Mutations in a nanobody designed against an ester cyclase from Actinomycetes

Target, the ester cyclase (possibly a single domain of it): MNLLEQKYERWNSRDFEGAAACYTEDGTHHDQTLGLTWTPKEFAEFTKLMFDVIPELRFEIVHSFQTDSYVAGELVMYGRFENDIGDVKATGKPLKVHVATFGEIRDGKIHRMTDYYNKLELTGEA

Starting nanobody, numbered sequentially along the chain: EVQLVESGGGLVQAGGSLRLSCVASGITSNLVNLAWYRQPPGNERDWVATIFVVFESYADSVKGRFTVSRDNAKNTLYLQMNSLEPEDTATYYCWDFFKDIWGQGTLVTVSS

A model of the two together, with the target as the first chain:
């Protein structure tokens, strides 16, 4: 099971600390589409928030591969906006977002992971 | 500790514009879960706008006039307020709705 598969198996099981542990201590996660950067701890906290809003959020790996230095994959993110966002009422809208992800490996862990996706699939305007 | 500090309030003429800032400090924040509220004098806090990841939502009373934006390099969320009306007079607050943390507020006064 490669690093991407390990990370998302833990994520899909809501083991957010275990998913973060797939990164080096000084590792980073990047959302290139939105220009956002997290430490693994920050990303774990963000994913807890995402789960609060989209309780059935999950990722499916369509393809993945790993070399000694890199891991990459094609993912689909599924979910549904079932919970309110503060005073913004839940829409119940289904979510299906195709994601390309690329990671650099250091010391057997993810040192830098970068996600690319079509923002319009996230907003539902595609 | 996470802290939110609003600034940019002041006195402005009706029809004018003002940009409020909310600076997050204490931990890293990508400003993905923040809201603006306002409290008119003698009234309850009213929702103004919310940013959640890519989703922006606005109260009907401010749609088309107010815009949220963020600058991650400065850990700052902005509220751009255009075409201000006297009814927009309020103390404006920034809220982290996941951690339930409020800023201290910044006063906006719109004169006729």
């Amino acid at each position: 099971m490669n690093l991407l598969e390990q990370k998302y198996e833990r994520w899909n099981s809501r083991d957010f600390e275990g998913a973060a542990a797939c990164y080096t201590e000084d590792g980073t996660h990047h959302d290139q589409t939105l220009g956002l950067t997290w430490t693994p701890k920050e990303f774990a906290e963000f994913t807890k928030l995402m789960f609060d809003v989209i309780p059935e959020l999950r990722f499916e790996i369509v393809h993945s591969f790993q070399t000694d230095s890199y891991v990459a994959g094609e993912l689909v993110m599924y979910g549904r906006f079932e919970n309110d966002i503060g005073d913004v009422k839940a829409t119940g809208k289904p979510l299906k977002v195709h994601v390309a992800t690329f990671g650099e490996i250091r010391d057997g862990k993810i040192h830098r992971m970068t996600d690319y996706y079509n923002k319009l699939e996230l907003t539902g305007e595609a | 500790e996470v802290q939110l500090v609003e600034s940019g309030g002041g006195l402005v003429q009706a029809g004018g514009s003002l940009r409020l800032s909310c600076v997050a400090s204490g931990i890293t924040s990508n400003l993905v879960n923040l809201a603006w509220y306002r409290q008119p004098p003698g009234n309850e806090r009213d929702w103004v706008a919310t940013i959640f990841v890519v989703f922006e939502s606005y109260a009907d009373s401010v749609k088309g006039r107010f815009t949220v934006s963020r600058d991650n390099a400065k850990n700052t969320l902005y509220l751009q307020m255009n075409s201000l009306e006297p009814e927009d007079t309020a103390t404006y607050y920034c809220w982290d709705f996941f951690k339930d943390i409020w800023g201290q507020g910044t006063l906006v006064t719109v004169s006729s």

All structures and binding outcomes described here came from prediction, and none was measured.

Round 1. Thr50Asn was made in the starting nanobody, the first parent, where this CDR2 threonine packed against target Val88. Predicted binding was weaker, and the parent was retained. No reliable pose emerged, but asparagine lacks threonine's methyl group and may have been too polar a neighbor for valine.

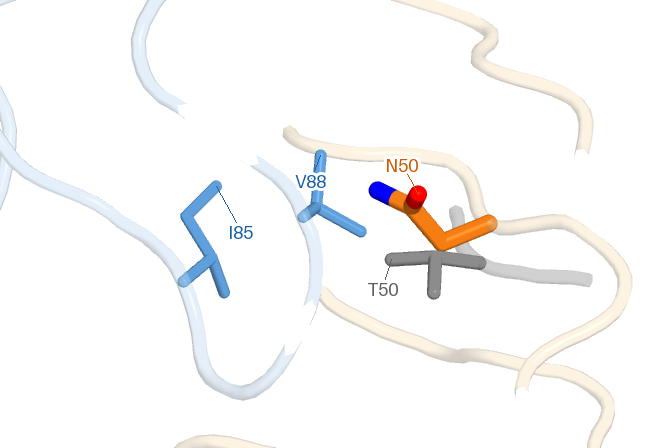
Thr50Asn beside target Ile85 and Val88, with the old side chain gray, the new one orange and target residues blue, as in all close-ups. Throughout, dashed lines are the polar contacts of just the one model drawn; the text goes by what most predictions agree on, which may be fewer bonds.

Round 2. Phe97Met replaced a CDR3 ring that lay against target Ile85. The mutation was expected to reduce affinity and was discarded. Methionine made no stable contact with the target, and neighboring binder Phe98 lost target Lys48. The flexible chain probably failed to take over the ring's packing.

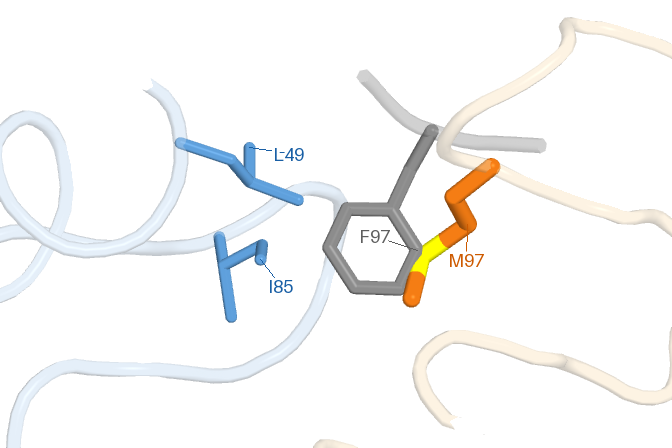
Phe97Met with target Leu49 and Ile85.

Round 3. Phe52Tyr + Ser57Asp altered CDR2, where Phe52 had contacted target Leu49, Met50, Val53 and Ile85, and Ser57 had touched target Val88. Predicted binding was much weaker, and the pair was dropped. The complex could not be modelled with confidence. Either a hydroxyl within the hydrophobic cluster or a negative charge beside target Val88 could have been responsible.

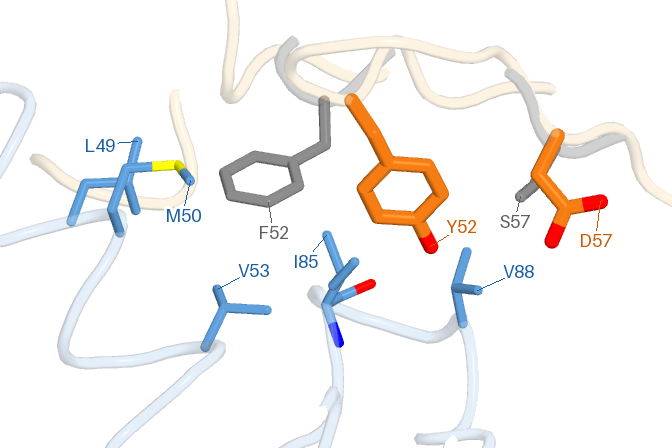
Phe52Tyr + Ser57Asp laid onto the parent's pose, with target Leu49, Met50, Val53, Ile85 and Val88.

Round 4. Thr50Glu again replaced the threonine resting on target Val88. It was predicted to be deleterious, so the parent stood. Glutamate lay against target Ile85 instead, and binder Asn33 lost target Leu49. A carboxylate was probably ill suited to this largely nonpolar loop, which also carries the acidic target Asp87.

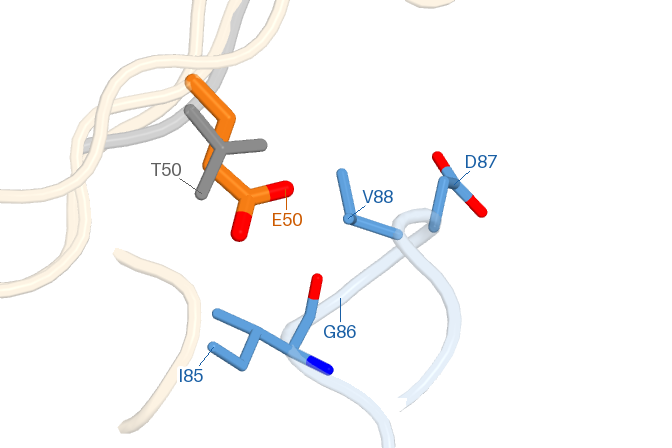
Thr50Glu with the target loop from Ile85 to Val88.

Round 5. Thr28Asn changed a CDR1 residue that only grazed target Glu42. Predicted binding was weaker, and the mutation was not kept. Asparagine packed against that glutamate, but the binder lost contacts elsewhere, including Asn33 with target Leu49 and Trp47 with target Val88. A shift of the whole pose may have outweighed the local gain.

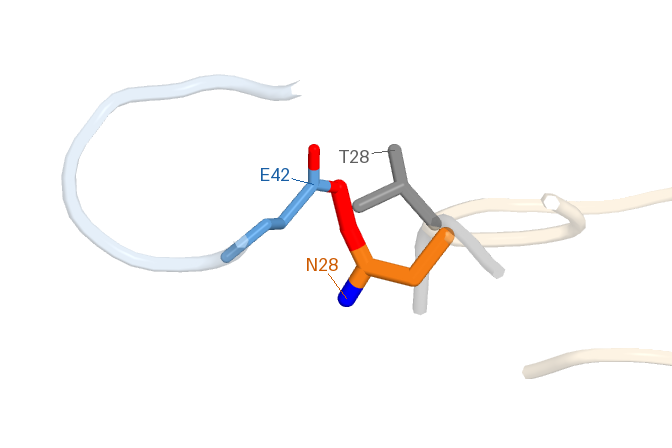
Thr28Asn with target Glu42.

Round 6. Phe55Leu removed a CDR2 ring that contacted target Phe81, Leu122 and Thr123. The change was predicted to be neutral, and the parent was retained. Leucine still reached target Phe81 and Thr123, although not Leu122, which suggested that a sizeable aliphatic side chain could stand in for the ring.

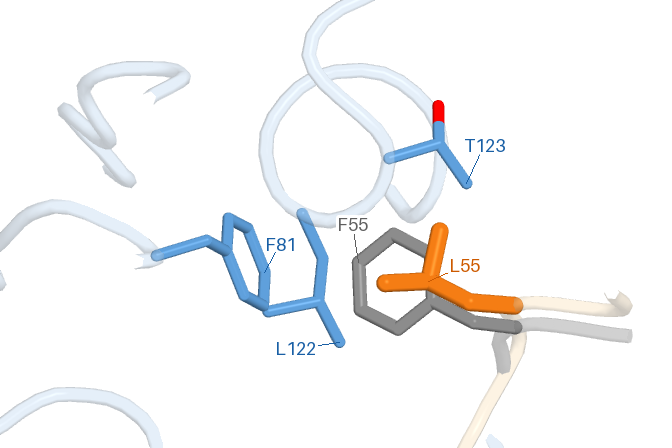
Phe55Leu with target Phe81, Leu122 and Thr123.

Round 7. Val53Leu + Phe97Ile replaced the binder residues that packed on target Phe46 and Ile85, respectively. The pair was expected to reduce affinity and was set aside. No dependable pose was obtained. Both new residues were hydrophobic, so shape was a likelier problem than polarity, but their effects could not be separated.

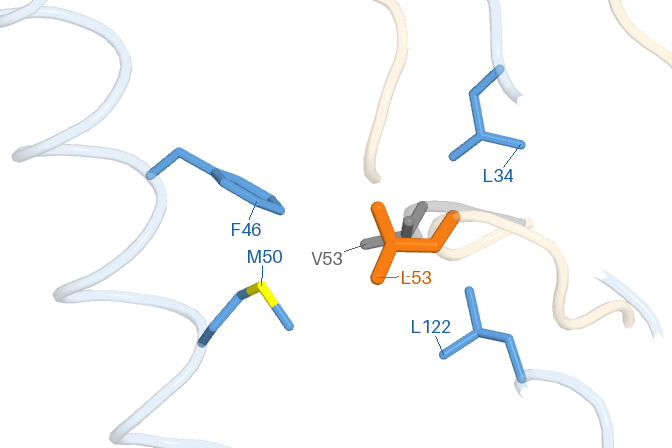
Val53Leu with target Leu34, Phe46, Met50 and Leu122.

Round 8. Thr50Trp + Phe52Gln altered the threonine on target Val88 and the ring among target Leu49, Met50, Val53 and Ile85. Predicted binding was far weaker, and neither mutation was kept. The pose was again uncertain. Tryptophan may have been too bulky, and glutamine would have put a polar amide against a hydrophobic surface.

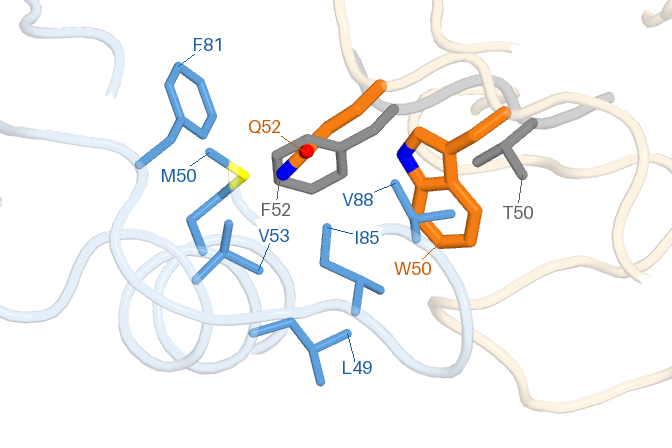
Thr50Trp + Phe52Gln with target Leu49, Met50, Val53, Phe81, Ile85 and Val88.

Round 9. Val32Gly removed the CDR1 side chain that rested on target Phe46. This was predicted to be strongly deleterious, and the parent was unchanged. The variant had no well-defined pose. Glycine probably left a gap beside the target's ring and may also have loosened the loop.

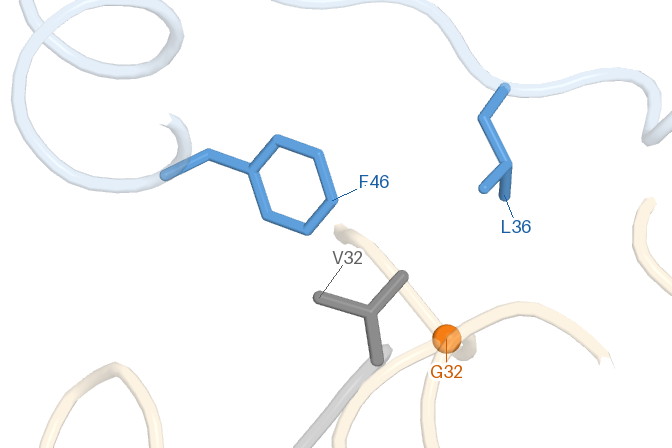
Val32Gly with target Leu36 and Phe46.

Round 10. Phe98Met replaced a CDR3 ring lying on target Lys48 and Leu49. It was expected to enhance affinity, and the variant became the parent. Methionine packed against target Glu45, Phe46 and Leu49, while binder Lys99 gained a salt bridge to Glu45. The slim, flexible side chain probably fitted along this helix more closely than the ring had.

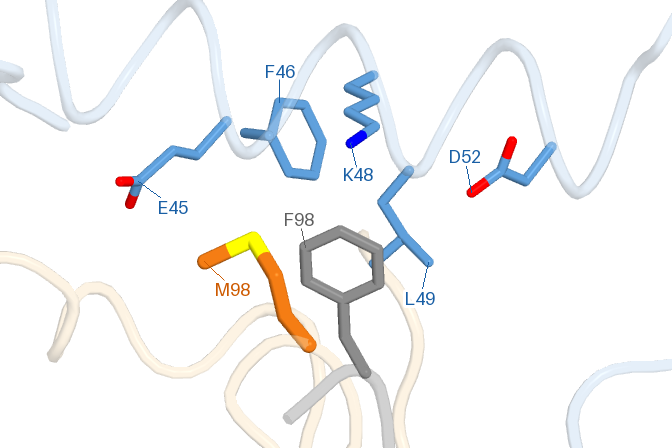
Phe98Met with target Glu45, Phe46, Lys48, Leu49 and Asp52.

Round 11. Asn33Tyr + Phe55Tyr changed a CDR1 residue that scarcely reached target Leu49 and a CDR2 ring that, in this parent, contacted target Leu122 and Thr123. Predicted binding was stronger, and both were carried forward. Binder Tyr33 packed on target Ile85 and Val88 and hydrogen-bonded to the backbone of Ile85 and Asp87. Binder Tyr55 packed on target Phe81 and Thr91 and hydrogen-bonded to the backbone of Leu122. Tyrosine's ring and hydroxyl plausibly suited these mixtures of nonpolar side chains and accessible backbone, although neither mutation was tested alone.

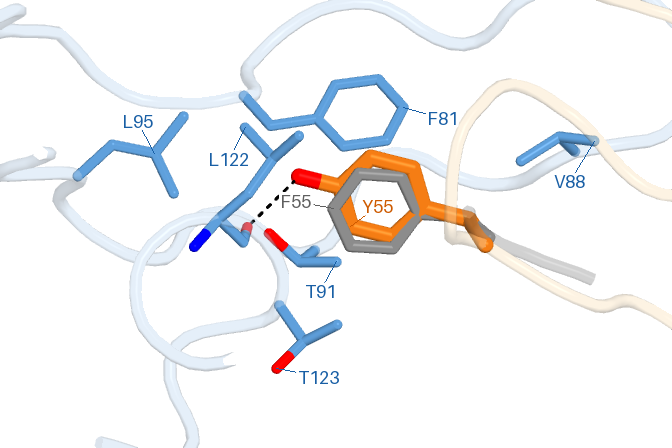
Phe55Tyr with target Phe81, Val88, Thr91, Leu95, Leu122 and Thr123.

Round 12. Val53Leu + Ser57Tyr replaced the valine on target Phe46 and a serine that touched target Val88 and hydrogen-bonded to the backbone of Asp87. Predicted binding was essentially unchanged, so the parent stayed. Leucine additionally reached target Met50, and tyrosine packed on target Ile85 and Val88. The added packing may have been offset by the loss of hydrogen bonds from binder positions 33 and 57 to the target Asp87 backbone.

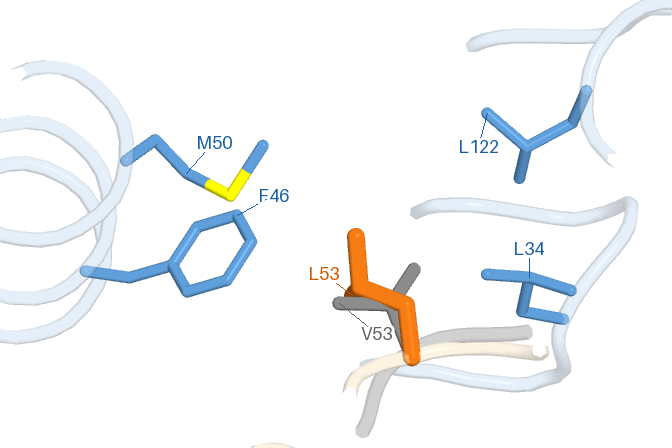
Val53Leu with target Leu34, Phe46, Met50 and Leu122.

Round 13. Ser29Arg + Phe97Tyr altered a CDR1 serine whose backbone hydrogen-bonded to that of target Thr37, and the ring on target Ile85. The combination was predicted to be neutral and was not adopted. Arginine merely brushed target Thr37, whereas tyrosine preserved the Ile85 contact. Neither the charge nor the hydroxyl appeared to find a new partner.

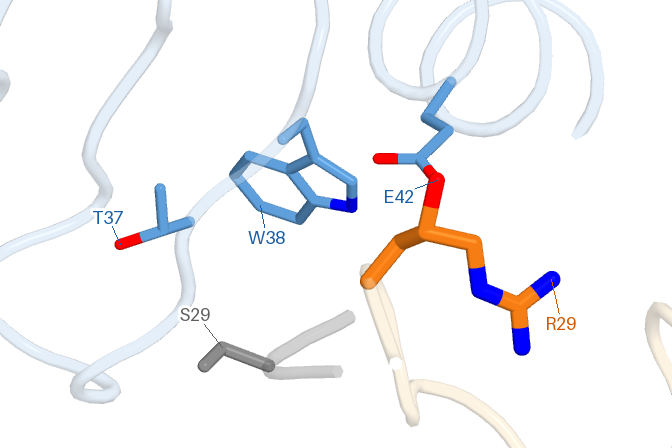
Ser29Arg with target Thr37, Trp38 and Glu42, the parent laid onto the variant's pose.

Round 14. Asn30Arg + Met98Tyr replaced a CDR1 asparagine that packed on target Trp38 and hydrogen-bonded to Glu42, and the methionine on target Glu45 and Leu49. The pair was expected to reduce affinity and was discarded. Arginine hardly touched target Trp38 and formed no salt bridge with Glu42, while tyrosine kept only Leu49. Either larger residue may have disturbed a close fit.

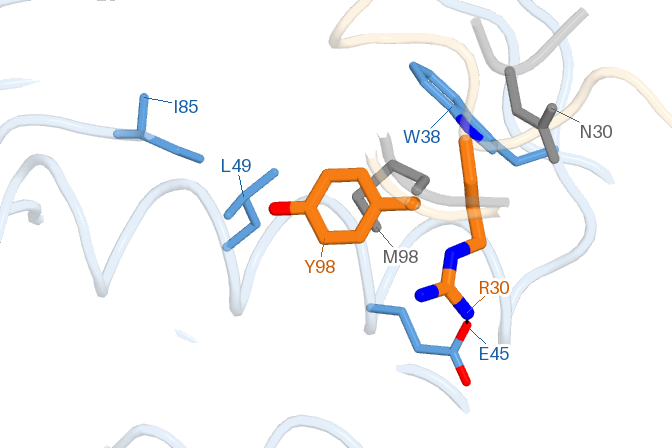
Asn30Arg + Met98Tyr with target Trp38, Glu45, Leu49 and Ile85, the parent laid onto the variant's pose.

Round 15. Leu34Val + Ser57Tyr changed a CDR1 leucine with no stable target contact and the serine beside target Asp87 and Val88. Predicted binding was stronger, and this variant became the parent. Binder Tyr57 packed on target Val88 and Lys89 and hydrogen-bonded to the Lys89 backbone, while binder Val32 and Asn72 gained contact with target Leu36. Binder Val34 did not engage the target but may have reshaped the loop. Because Ser57Tyr had brought no net gain alongside Val53Leu, it could not be credited alone.

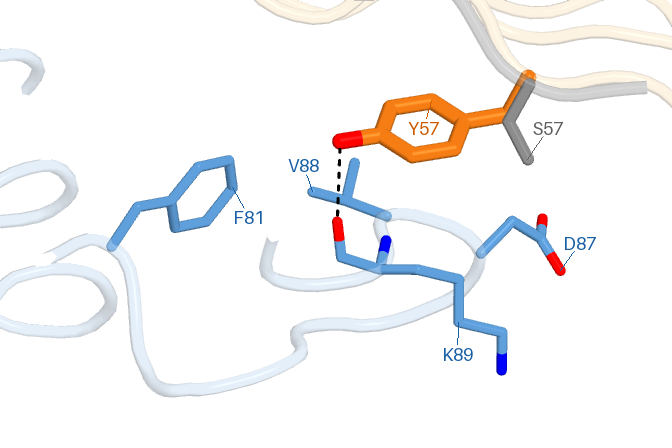
Ser57Tyr with target Phe81, Asp87, Val88 and Lys89.

Round 16. Ser29Glu replaced the serine paired through its backbone with target Thr37. The mutation was predicted to be deleterious and was dropped. Glutamate lay near target Glu42, the backbone pairing disappeared, and binder Thr28 lost its hydrogen bond to Glu42. Repulsion between like charges was the probable cause, consistent with the tolerance of arginine here in round 13.

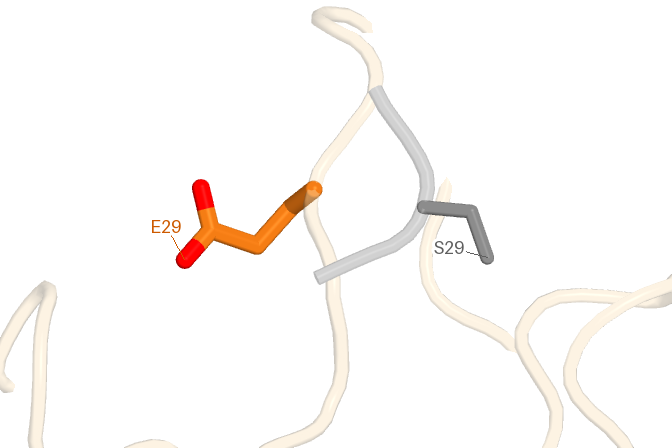
Ser29Glu, the parent laid onto the variant's pose, with no target residue near enough to be drawn.

Round 17. Val53Phe + Tyr57Met replaced the valine on target Phe46 and the tyrosine on target Val88 and Lys89. Predicted binding was weaker, and the parent was retained. Phenylalanine reached target Leu34, Phe46, Met50, Tyr117 and Leu122, but methionine kept only Val88. Losing the hydrogen bond to the target Lys89 backbone, or crowding by the new ring, may have outweighed the broader packing.

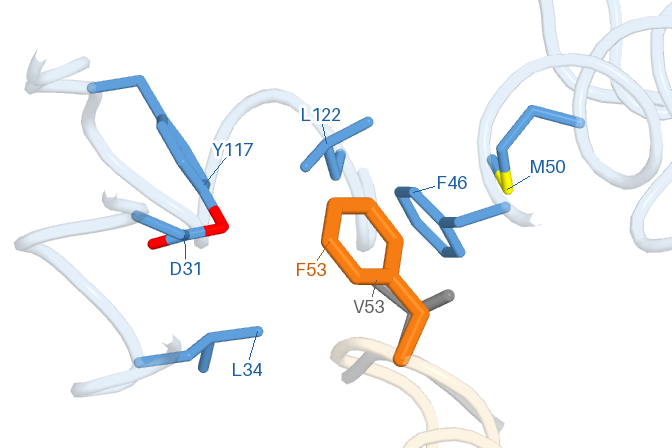
Val53Phe with target Asp31, Leu34, Phe46, Met50, Tyr117 and Leu122.

Round 18. Phe52Leu + Tyr55Gly removed two CDR2 rings. Phe52 had contacted target Met50, Val53, Phe81 and Val88, while Tyr55 had packed on target Phe81 and Thr91 and hydrogen-bonded to the Leu122 backbone. The pair was expected to reduce affinity sharply and was not kept. Leucine reached only target Phe81 and Ile85, and glycine just grazed target Thr123. Together they probably left the hydrophobic center of the interface underfilled.

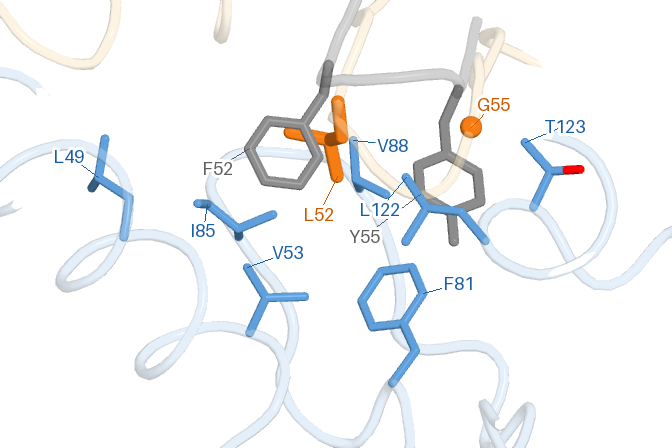
Phe52Leu + Tyr55Gly with target Leu49, Val53, Phe81, Ile85, Val88, Leu122 and Thr123.

Round 19. Val53Met + Phe97Val altered the valine on target Phe46 and the ring that now contacted target Leu49 and Ile85. The result was predicted to be neutral, and the parent stood. Methionine added contacts with target Met50 and Leu122, whereas valine made no lasting contact. Gain and loss may have cancelled, or the ring may have mattered less in this parent than in round 2.

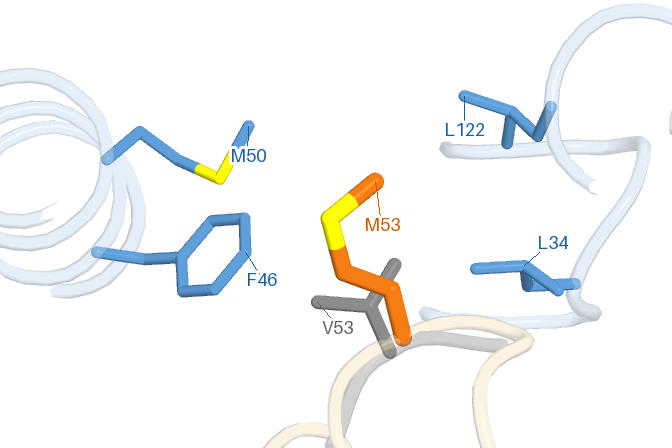
Val53Met with target Leu34, Phe46, Met50 and Leu122.

The best design was that of round 15, carrying Asn33Tyr + Leu34Val + Phe55Tyr + Ser57Tyr + Phe98Met. Its predicted binding was much stronger than that of the starting nanobody, and its interface was modelled with moderate confidence.

Final nanobody: EVQLVESGGGLVQAGGSLRLSCVASGITSNLVYVAWYRQPPGNERDWVATIFVVYEYYADSVKGRFTVSRDNAKNTLYLQMNSLEPEDTATYYCWDFMKDIWGQGTLVTVSS

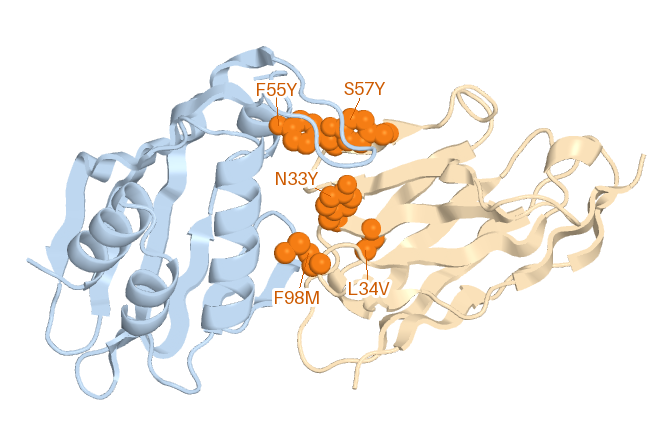
The final complex, with the target pale blue, the nanobody pale orange and side chains differing from the start as orange spheres.

Overall, the predictions favored a hydrophobic core covering target Phe46, Leu49, Met50, Val53 and Phe81. In the binder, this meant valine at 32, phenylalanine at 52 and flexible methionine at 98. Every replacement of binder Phe52 accompanied a large predicted loss, although always with a second mutation. Binder Val54, never varied, covered target Leu34, Lys119, Leu122 and Thr123. Larger residues at binder position 53 brought no net gain in the pairs tested, and phenylalanine remained a reasonable choice at 97, though not an indispensable one.

Around this core, the predictions favored tyrosines at binder positions 33, 55 and 57, each introduced in a double mutant, which combined packing with hydrogen bonds to the backbone of target Ile85, Leu122 and Lys89, respectively. Small, uncharged polar residues at binder positions 28 to 30 suited target Thr37, Trp38 and Glu42, and framework Tyr37 and Trp47 of the binder met target Asp87.

The predictions disfavored glycine in place of a packing side chain, acidic residues near target Glu42 or the target loop from Ile85 to Val88, and the tested replacements of binder Thr28 and Thr50. Additional contacts did not by themselves improve predicted binding, particularly when existing hydrogen bonds were lost.